User: The target is Protein GrpE from Euryarchaeota.

Target sequence: MTEENEIFENNEDKITELENKIAELEKQLSESESKLKEHYDRLLRSEADFQNLKKRTEKEKDDTRKFALQEIMTGILNVLDHIERGIKAYKDADKENLDKVEVLKGMELIYKDLRDVLSSHGLCEIECMGKEFDPFYHEALATICSEETDDNTVVEEFQKGYILNDRVIRPSRVKVTKRE

Starting binder: SEEKIEELVEELLELFAIFEIIIDILKRGADGDDDDDDDDDDEFFDAFDSLFNQLRKIIEQIMEVIEAILS

This is the structural model for those sequences.
Amino acid sequence: MTEENEIFENNEDKITELENKIAELEKQLSESESKLKEHYDRLLRSEADFQNLKKRTEKEKDDTRKFALQEIMTGILNVLDHIERGIKAYKDADKENLDKVEVLKGMELIYKDLRDVLSSHGLCEIECMGKEFDPFYHEALATICSEETDDNTVVEEFQKGYILNDRVIRPSRVKVTKRE
Amino acid sequence: SEEKIEELVEELLELFAIFEIIIDILKRGADGDDDDDDDDDDEFFDAFDSLFNQLRKIIEQIMEVIEAILS
Repeated sequence: MTEENEIFENNEDKITELENKIAELEKQLSESESKLKEHYDRLLRSEADFQNLKKRTEKEKDDTRKFALQEIMTGILNVLDHIERGIKAYKDADKENLDKVEVLKGMELIYKDLRDVLSSHGLCEIECMGKEFDPFYHEALATICSEETDDNTVVEEFQKGYILNDRVIRPSRVKVTKRE
Repeated sequence: SEEKIEELVEELLELFAIFEIIIDILKRGADGDDDDDDDDDDEFFDAFDSLFNQLRKIIEQIMEVIEAILS
């Protein structure tokens, strides 16, 4: 009688303990699910904010590029206006009074001004004379045997090369030395 | 847009080439080495007028490309 009551009470105590554990686990699961939803919602908001920042950054980059292009183009237009004025002055001039030296000086100044405008915005000539041949910057069209000059040296420029902002637009076309 | 920028660079390089030819011709005339007769002066000015017409034409093309880029 007493021993049987202890067994039944012991089993009921185990059942109650298990029921309490199940309720606690169910509560923990519900709290974990709620936290997961909160994190998921914050992740979605953070992703949206990132995409908005990305769009704004791309627009700012594009606006900066457009401003830089306008600055370059304005400089080119000013030089083109000078060239047109020079052509008009030449055509309007009395050819008997035309000073060829002054025309040459005027044309050289305009040429230099155009080069300066373009170089200030990244278009530069490749300097190649006397330098070691570099296939990144140069294109060898001819070779010459020379014992007096180091091998693979640029000794003649057939066509000027140009770089735009570290990109080779056109390689220099050159003659290089070659040993036998 | 990038196609237009490439077109502009090519036209600017052609403009440089025309300038270099004009300057070379002017240097030969300005050196005062007139061992030839007066016929060289007539050919000098005829070549010059042709080059200036080419120069004006390339300038108009460059201005059109620039306006297209800026529009």

Reply: All structures and binding effects discussed here are computed, not measured.

User: The first candidate mutates binder Ile59 to Ala and Leu70 to Ala. Ile59 touches target Leu80, Ile83 and Glu84, and Leu70 touches target Gln70 and Met73. How would the interaction change?

Reply: It is predicted to weaken greatly, with no reliable placement of the binder. Alanine probably leaves gaps against the target's helix, though neither mutation can be blamed alone. The starting design remains the parent.

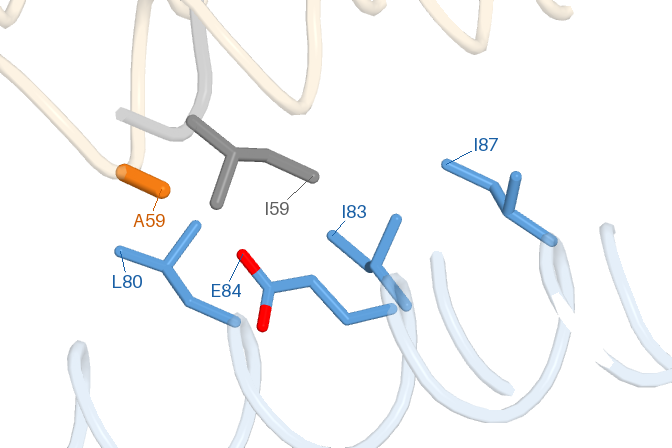
Ile59 to Ala, overlaid on the parent's pose near target Leu80, Ile83, Glu84 and Ile87, with the old side chain gray, the new one orange and target residues blue. Dashes in these pictures mark polar contacts in a single prediction; some don't hold up in repeat predictions, and the text doesn't count them.

User: Does binding rise after Leu13 to Ser and Phe48 to Trp? Leu13 meets target Tyr162 and Arg170, and Phe48 meets target Tyr90.

Reply: No, predicted binding falls sharply, and the pose becomes uncertain. Serine may give up useful nonpolar contact, tryptophan may be too bulky, or both.

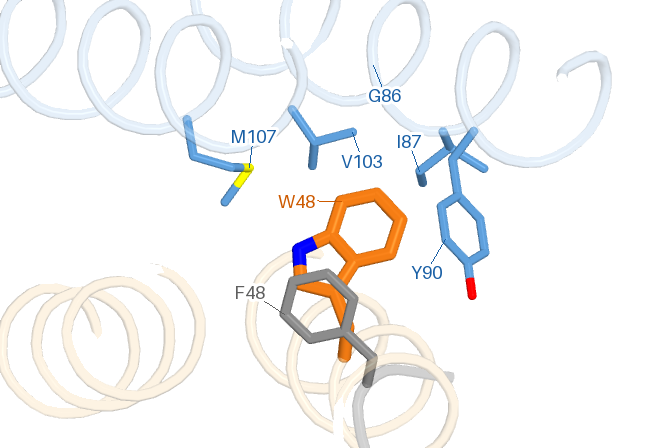
Phe48 to Trp, with target Gly86, Ile87, Tyr90, Val103 and Met107.

User: Are Leu12 to Thr and Phe19 to Leu bad news? Leu12 touches target Ile76 and Leu118, and Phe19 touches target Ile83, Met107, Ile110 and Tyr111.

Reply: Neither good nor bad, by prediction, so the parent stays. Thr12 keeps only Leu118, Leu19 keeps only Tyr111, and binder Leu8 leaves target Met73. The contacts don't explain why these losses cost so little.

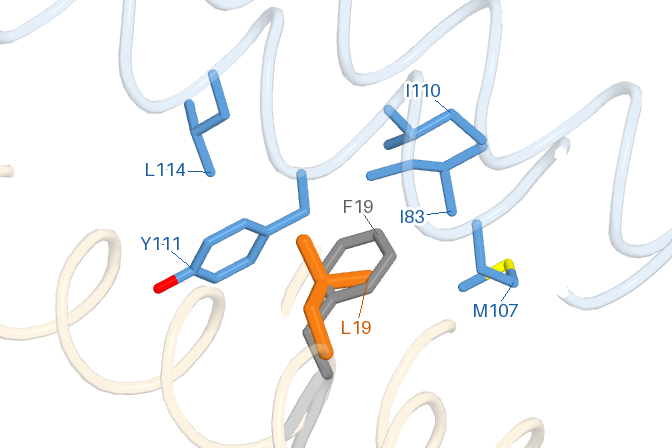
Phe19 to Leu, with target Ile83, Met107, Ile110, Tyr111 and Leu114.

User: What would Gly29 to Asn and Phe48 to Gln do? Gly29 just grazes target Lys100, while Phe48 rests on target Tyr90.

Reply: They would weaken modelled binding severely, leaving no dependable pose. Losing the ring beside Tyr90 is a plausible cause, but Asn29 may contribute.

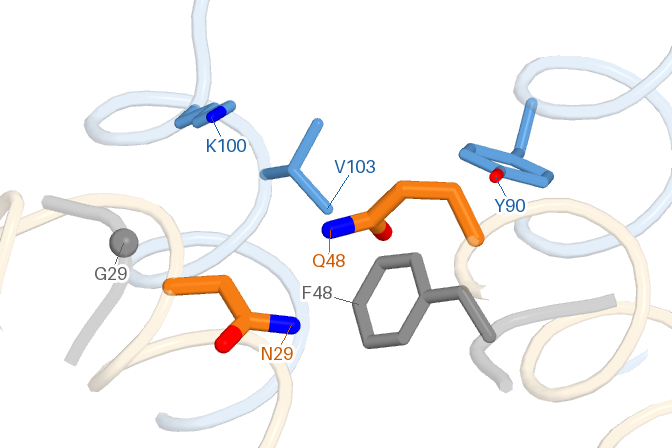
Phe48 to Gln and Gly29 to Asn, overlaid on the parent's pose near target Tyr90, Lys100 and Val103.

User: Binder Ile5 lies against target Leu69. Does binding rise with Ile5 to Glu?

Reply: No, it is predicted to fall. Glu5 forms a salt bridge with target Arg65 in place of the Leu69 contact. Binder Phe16 and Phe19 gain contacts, but Leu8 and Leu12 lose target Met73 and Ile76, and Asp49 loses its hydrogen bond to target Tyr90. The charge pair apparently cannot repay these losses.

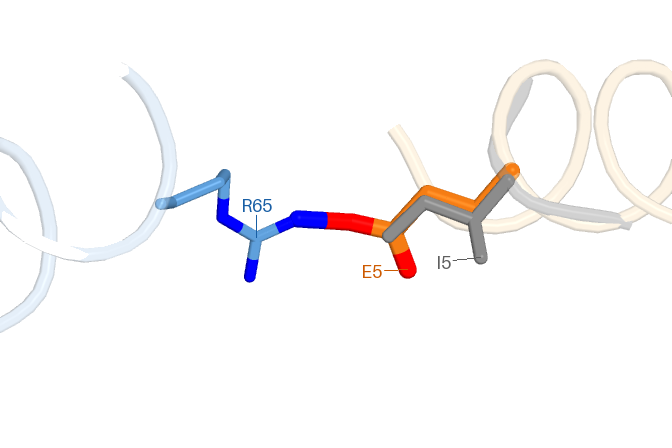
Ile5 to Glu, with target Arg65 and the parent overlaid on the candidate's pose.

User: Binder Ile62 contacts target Leu80. Is Ile62 to Phe bad news?

Reply: Yes, very bad news in the prediction, which finds no convincing pose. A rigid ring probably cannot fit where isoleucine sits against the target's helix.

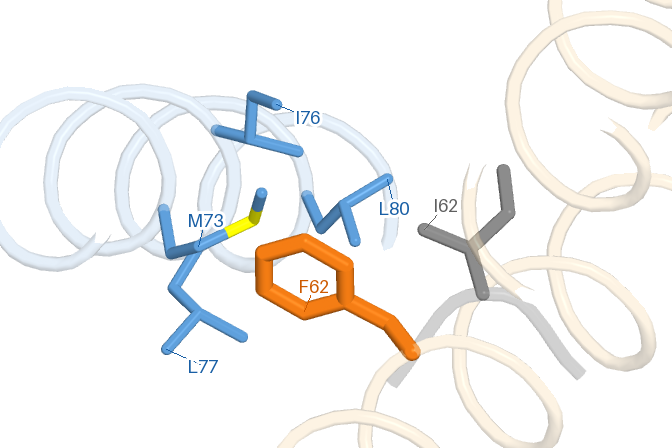
Ile62 to Phe, overlaid on the parent's pose near target Met73, Ile76, Leu77 and Leu80.

User: Binder Phe52 touches target Ile87, Tyr90 and Met107. How would Phe52 to Leu change the interaction?

Reply: It is expected to strengthen it, and this candidate becomes the parent. Leu52 keeps only Tyr90, and binder Ile23 loses target Met107. However, binder Ala30 reaches target Val101 and Asp49 forms a salt bridge with target Lys95. A smaller side chain may let the neighboring surfaces settle together.

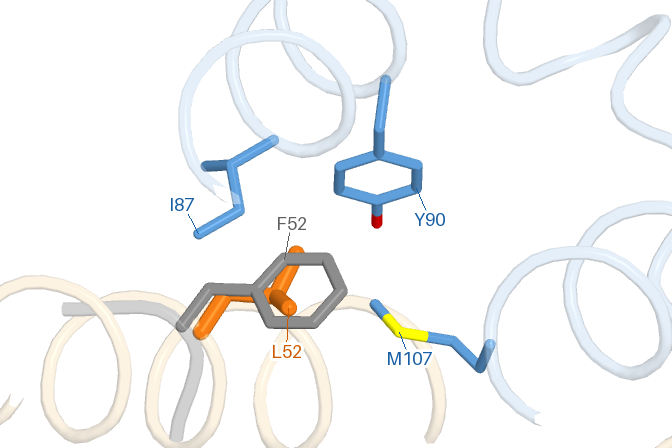
Phe52 to Leu, with target Ile87, Tyr90 and Met107.

User: Does binding rise after Gly29 to Glu and Ile62 to Trp? Gly29 hardly reaches target Lys100, and Ile62 sits on target Leu80.

Reply: No, computed binding drops steeply, with no trustworthy pose. Crowding at 62 would match the phenylalanine result, although Glu29 is not tested separately.

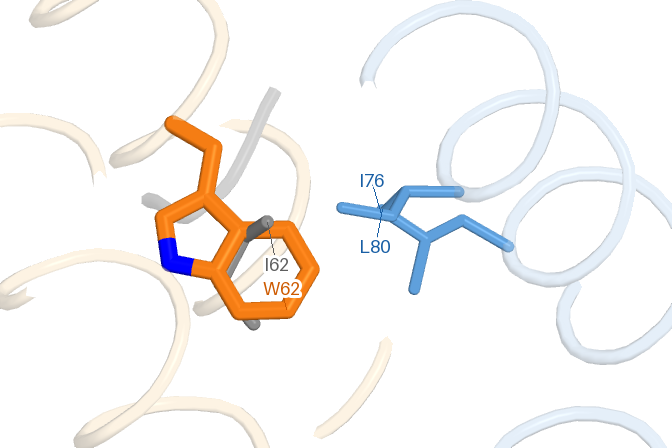
Ile62 to Trp, overlaid on the parent's pose near target Ile76 and Leu80.

User: Binder Asp41 forms a salt bridge with target Lys100. Is Asp41 to Glu bad news?

Reply: It is predicted to be neutral, so the parent is kept. Glu41 makes the same bridge, while distant binder Ile5 loses target Leu69. The flexible lysine can presumably reach either acid.

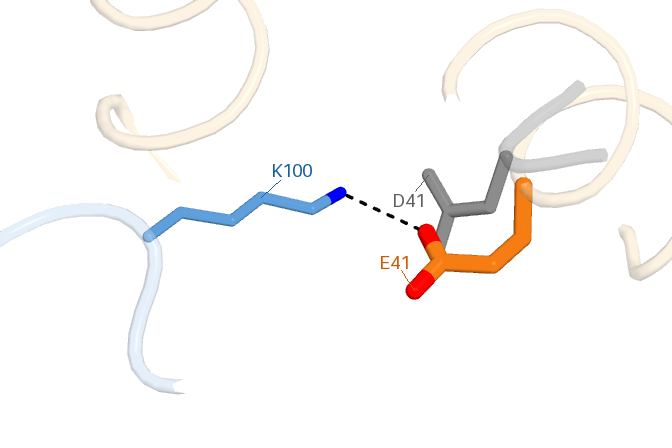
Asp41 to Glu, with target Lys100.

User: How would Phe45 to Tyr affect the interaction? Phe45 touches target Tyr90, Lys95 and Leu98.

Reply: It likely wouldn't change predicted binding, and it is not carried forward. Tyr45 retains Lys95 and Leu98 but not Tyr90, and binder Ala30 loses target Val101. The added hydroxyl seems tolerated without finding a partner.

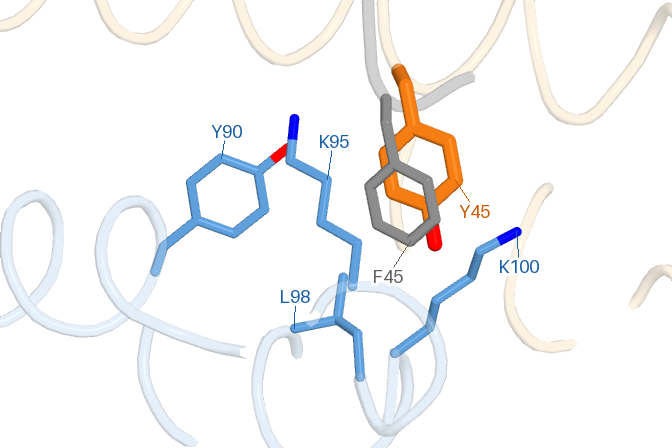
Phe45 to Tyr, with target Tyr90, Lys95, Leu98 and Lys100.

User: In this parent, Phe48 touches target Tyr90 and Val103. Does binding rise with Phe48 to Asp?

Reply: No, it is predicted to fall heavily, and the binder has no well-defined position. This mutation stands alone, suggesting that a short, charged side chain cannot replace a ring on this nonpolar patch.

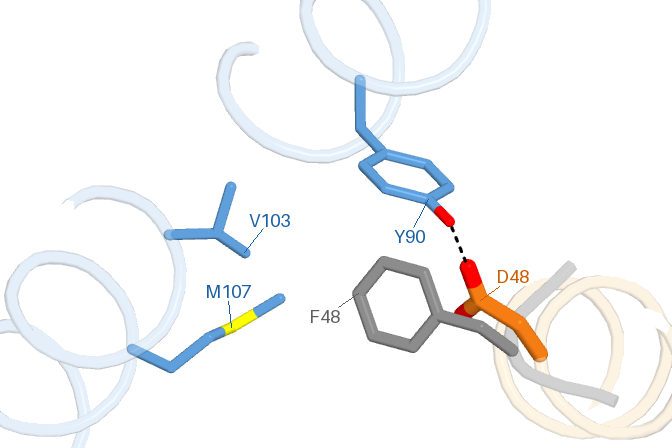
Phe48 to Asp, with target Tyr90, Val103 and Met107.

User: Binder Leu8 rests on target Met73. Is Leu8 to Ile bad news?

Reply: Neither good nor bad in the model, and the parent stands. Ile8 still meets Met73, probably because it is similarly sized and nonpolar. Binder Leu12, Phe45 and Asp49 lose contacts with target Ile76, Tyr90 and Lys95, respectively, at no evident cost.

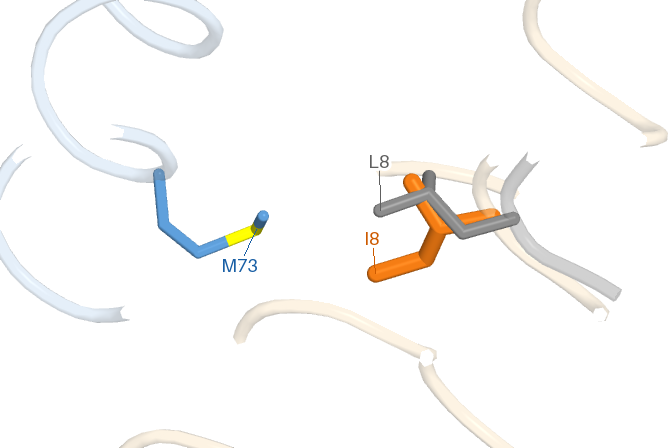
Leu8 to Ile, with target Met73.

User: What would Glu6 to Tyr and Phe48 to Tyr do? Glu6 has no lasting target contact, and Phe48 touches target Tyr90 and Val103.

Reply: They would strengthen predicted binding, and both enter the parent. Tyr6 hydrogen-bonds to target Arg167 and lies against target Ile169, while Tyr48 keeps Tyr90. Target Met107 trades binder Ile22 for Ile23. Tyr6 may extend the interface while Tyr48 preserves a suitably sized ring, but the credit cannot be divided.

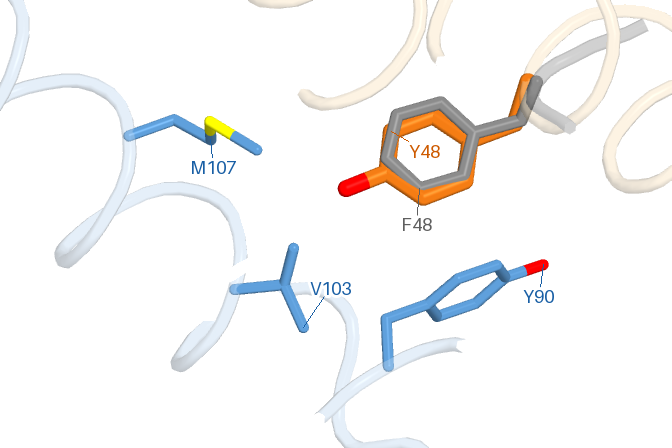
Phe48 to Tyr, with target Tyr90, Val103 and Met107.

User: Does binding rise after Glu2 to Arg and Ala17 to Asp? Glu2 forms a salt bridge with target Arg167, and Ala17 has no regular target partner.

Reply: No, modelled binding falls a long way and the pose shifts. Arg2 makes no stable contact, while Asp17 hydrogen-bonds to target Gln159 and pairs with target Arg170. Among other changes, binder Leu8 leaves target Met73 and Asp41 loses its bridge to target Lys100. Repulsion between Arg2 and Arg167, or Asp17 pulling the binder out of place, could be responsible.

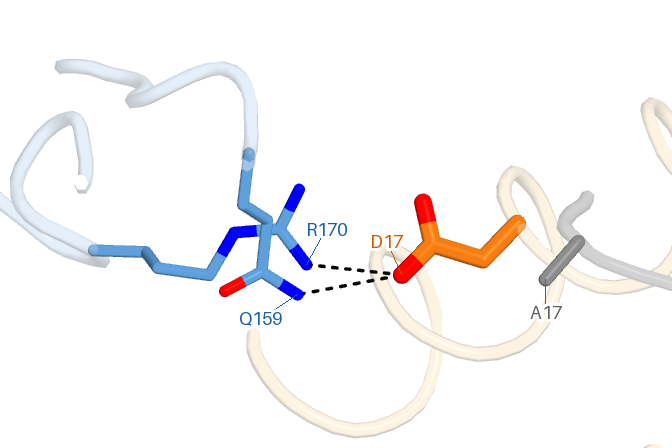
Ala17 to Asp, with target Gln159 and Arg170.

User: Are Leu12 to Val and Phe16 to Leu bad news? Leu12 touches target Ile76 and Leu118, and Phe16 touches target Tyr111, Leu114, Arg115, Leu118 and Tyr162.

Reply: No, the prediction is good news, and both are kept. Val12 retains Leu118, and Leu16 retains everything but Arg115. Binder Glu20 lies more closely against target Lys160, though also near the like-charged Glu125. Binder Tyr6 and Val9 lose target Ile169, and Lys27 loses a bridge to target Glu108. Smaller side chains may seat the helix better, but the contacts do not clearly explain the gain or single out either mutation.

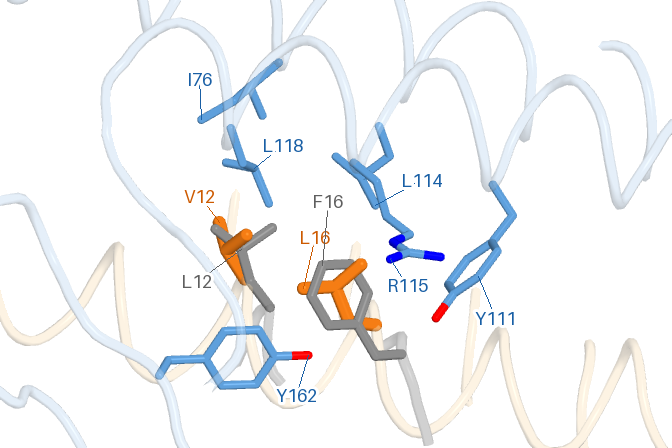
Phe16 to Leu and Leu12 to Val, with target Ile76, Tyr111, Leu114, Arg115, Leu118 and Tyr162.

User: Which design is best overall?

Reply: The one combining Glu6 to Tyr, Leu12 to Val, Phe16 to Leu, Phe48 to Tyr and Phe52 to Leu. It is predicted to bind far better than the start, with a confidently modelled interface.

Final binder: SEEKIYELVEEVLELLAIFEIIIDILKRGADGDDDDDDDDDDEFFDAYDSLLNQLRKIIEQIMEVIEAILS

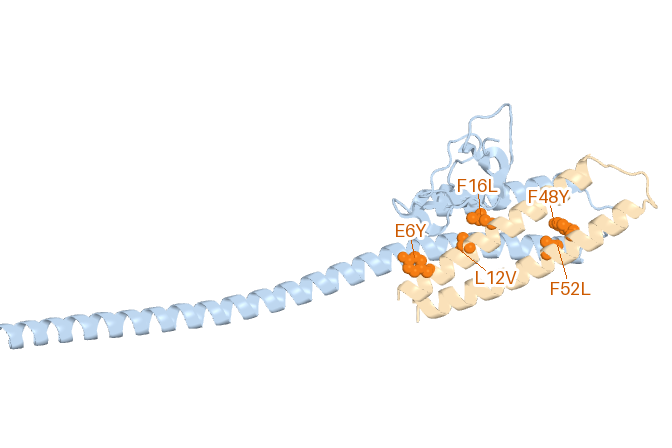
The final complex, with the target pale blue, the binder pale orange and side chains that differ from the start as orange spheres.

User: What does this target want from a binder?

Reply: The predictions favor two helices covering a long, mostly nonpolar surface. On the binder's first helix, aliphatic residues at 5 and 8 meet target Leu69 and Met73. Val12, Leu13, Leu16, Phe19, Ile23 and Leu26 cover the target from Val103 to Leu118, plus Tyr162. On the second helix, Ile59, Ile62, Ile66 and Leu70 cover target Met73 to Ile83.

Around target Tyr90, they favor phenylalanine or tyrosine at binder positions 45 and 48, and leucine over phenylalanine at 52. Acids at binder positions 20 and 41 suit target Lys160 and Lys100.

They disfavor aromatic bulk at 62, aspartate at 48 and glutamate at 5. Paired mutations also caution, less certainly, against alanine at 59 and 70, tryptophan or glutamine at 48, and arginine at 2 with aspartate at 17. Fit appears to matter more than side-chain size or an added salt bridge.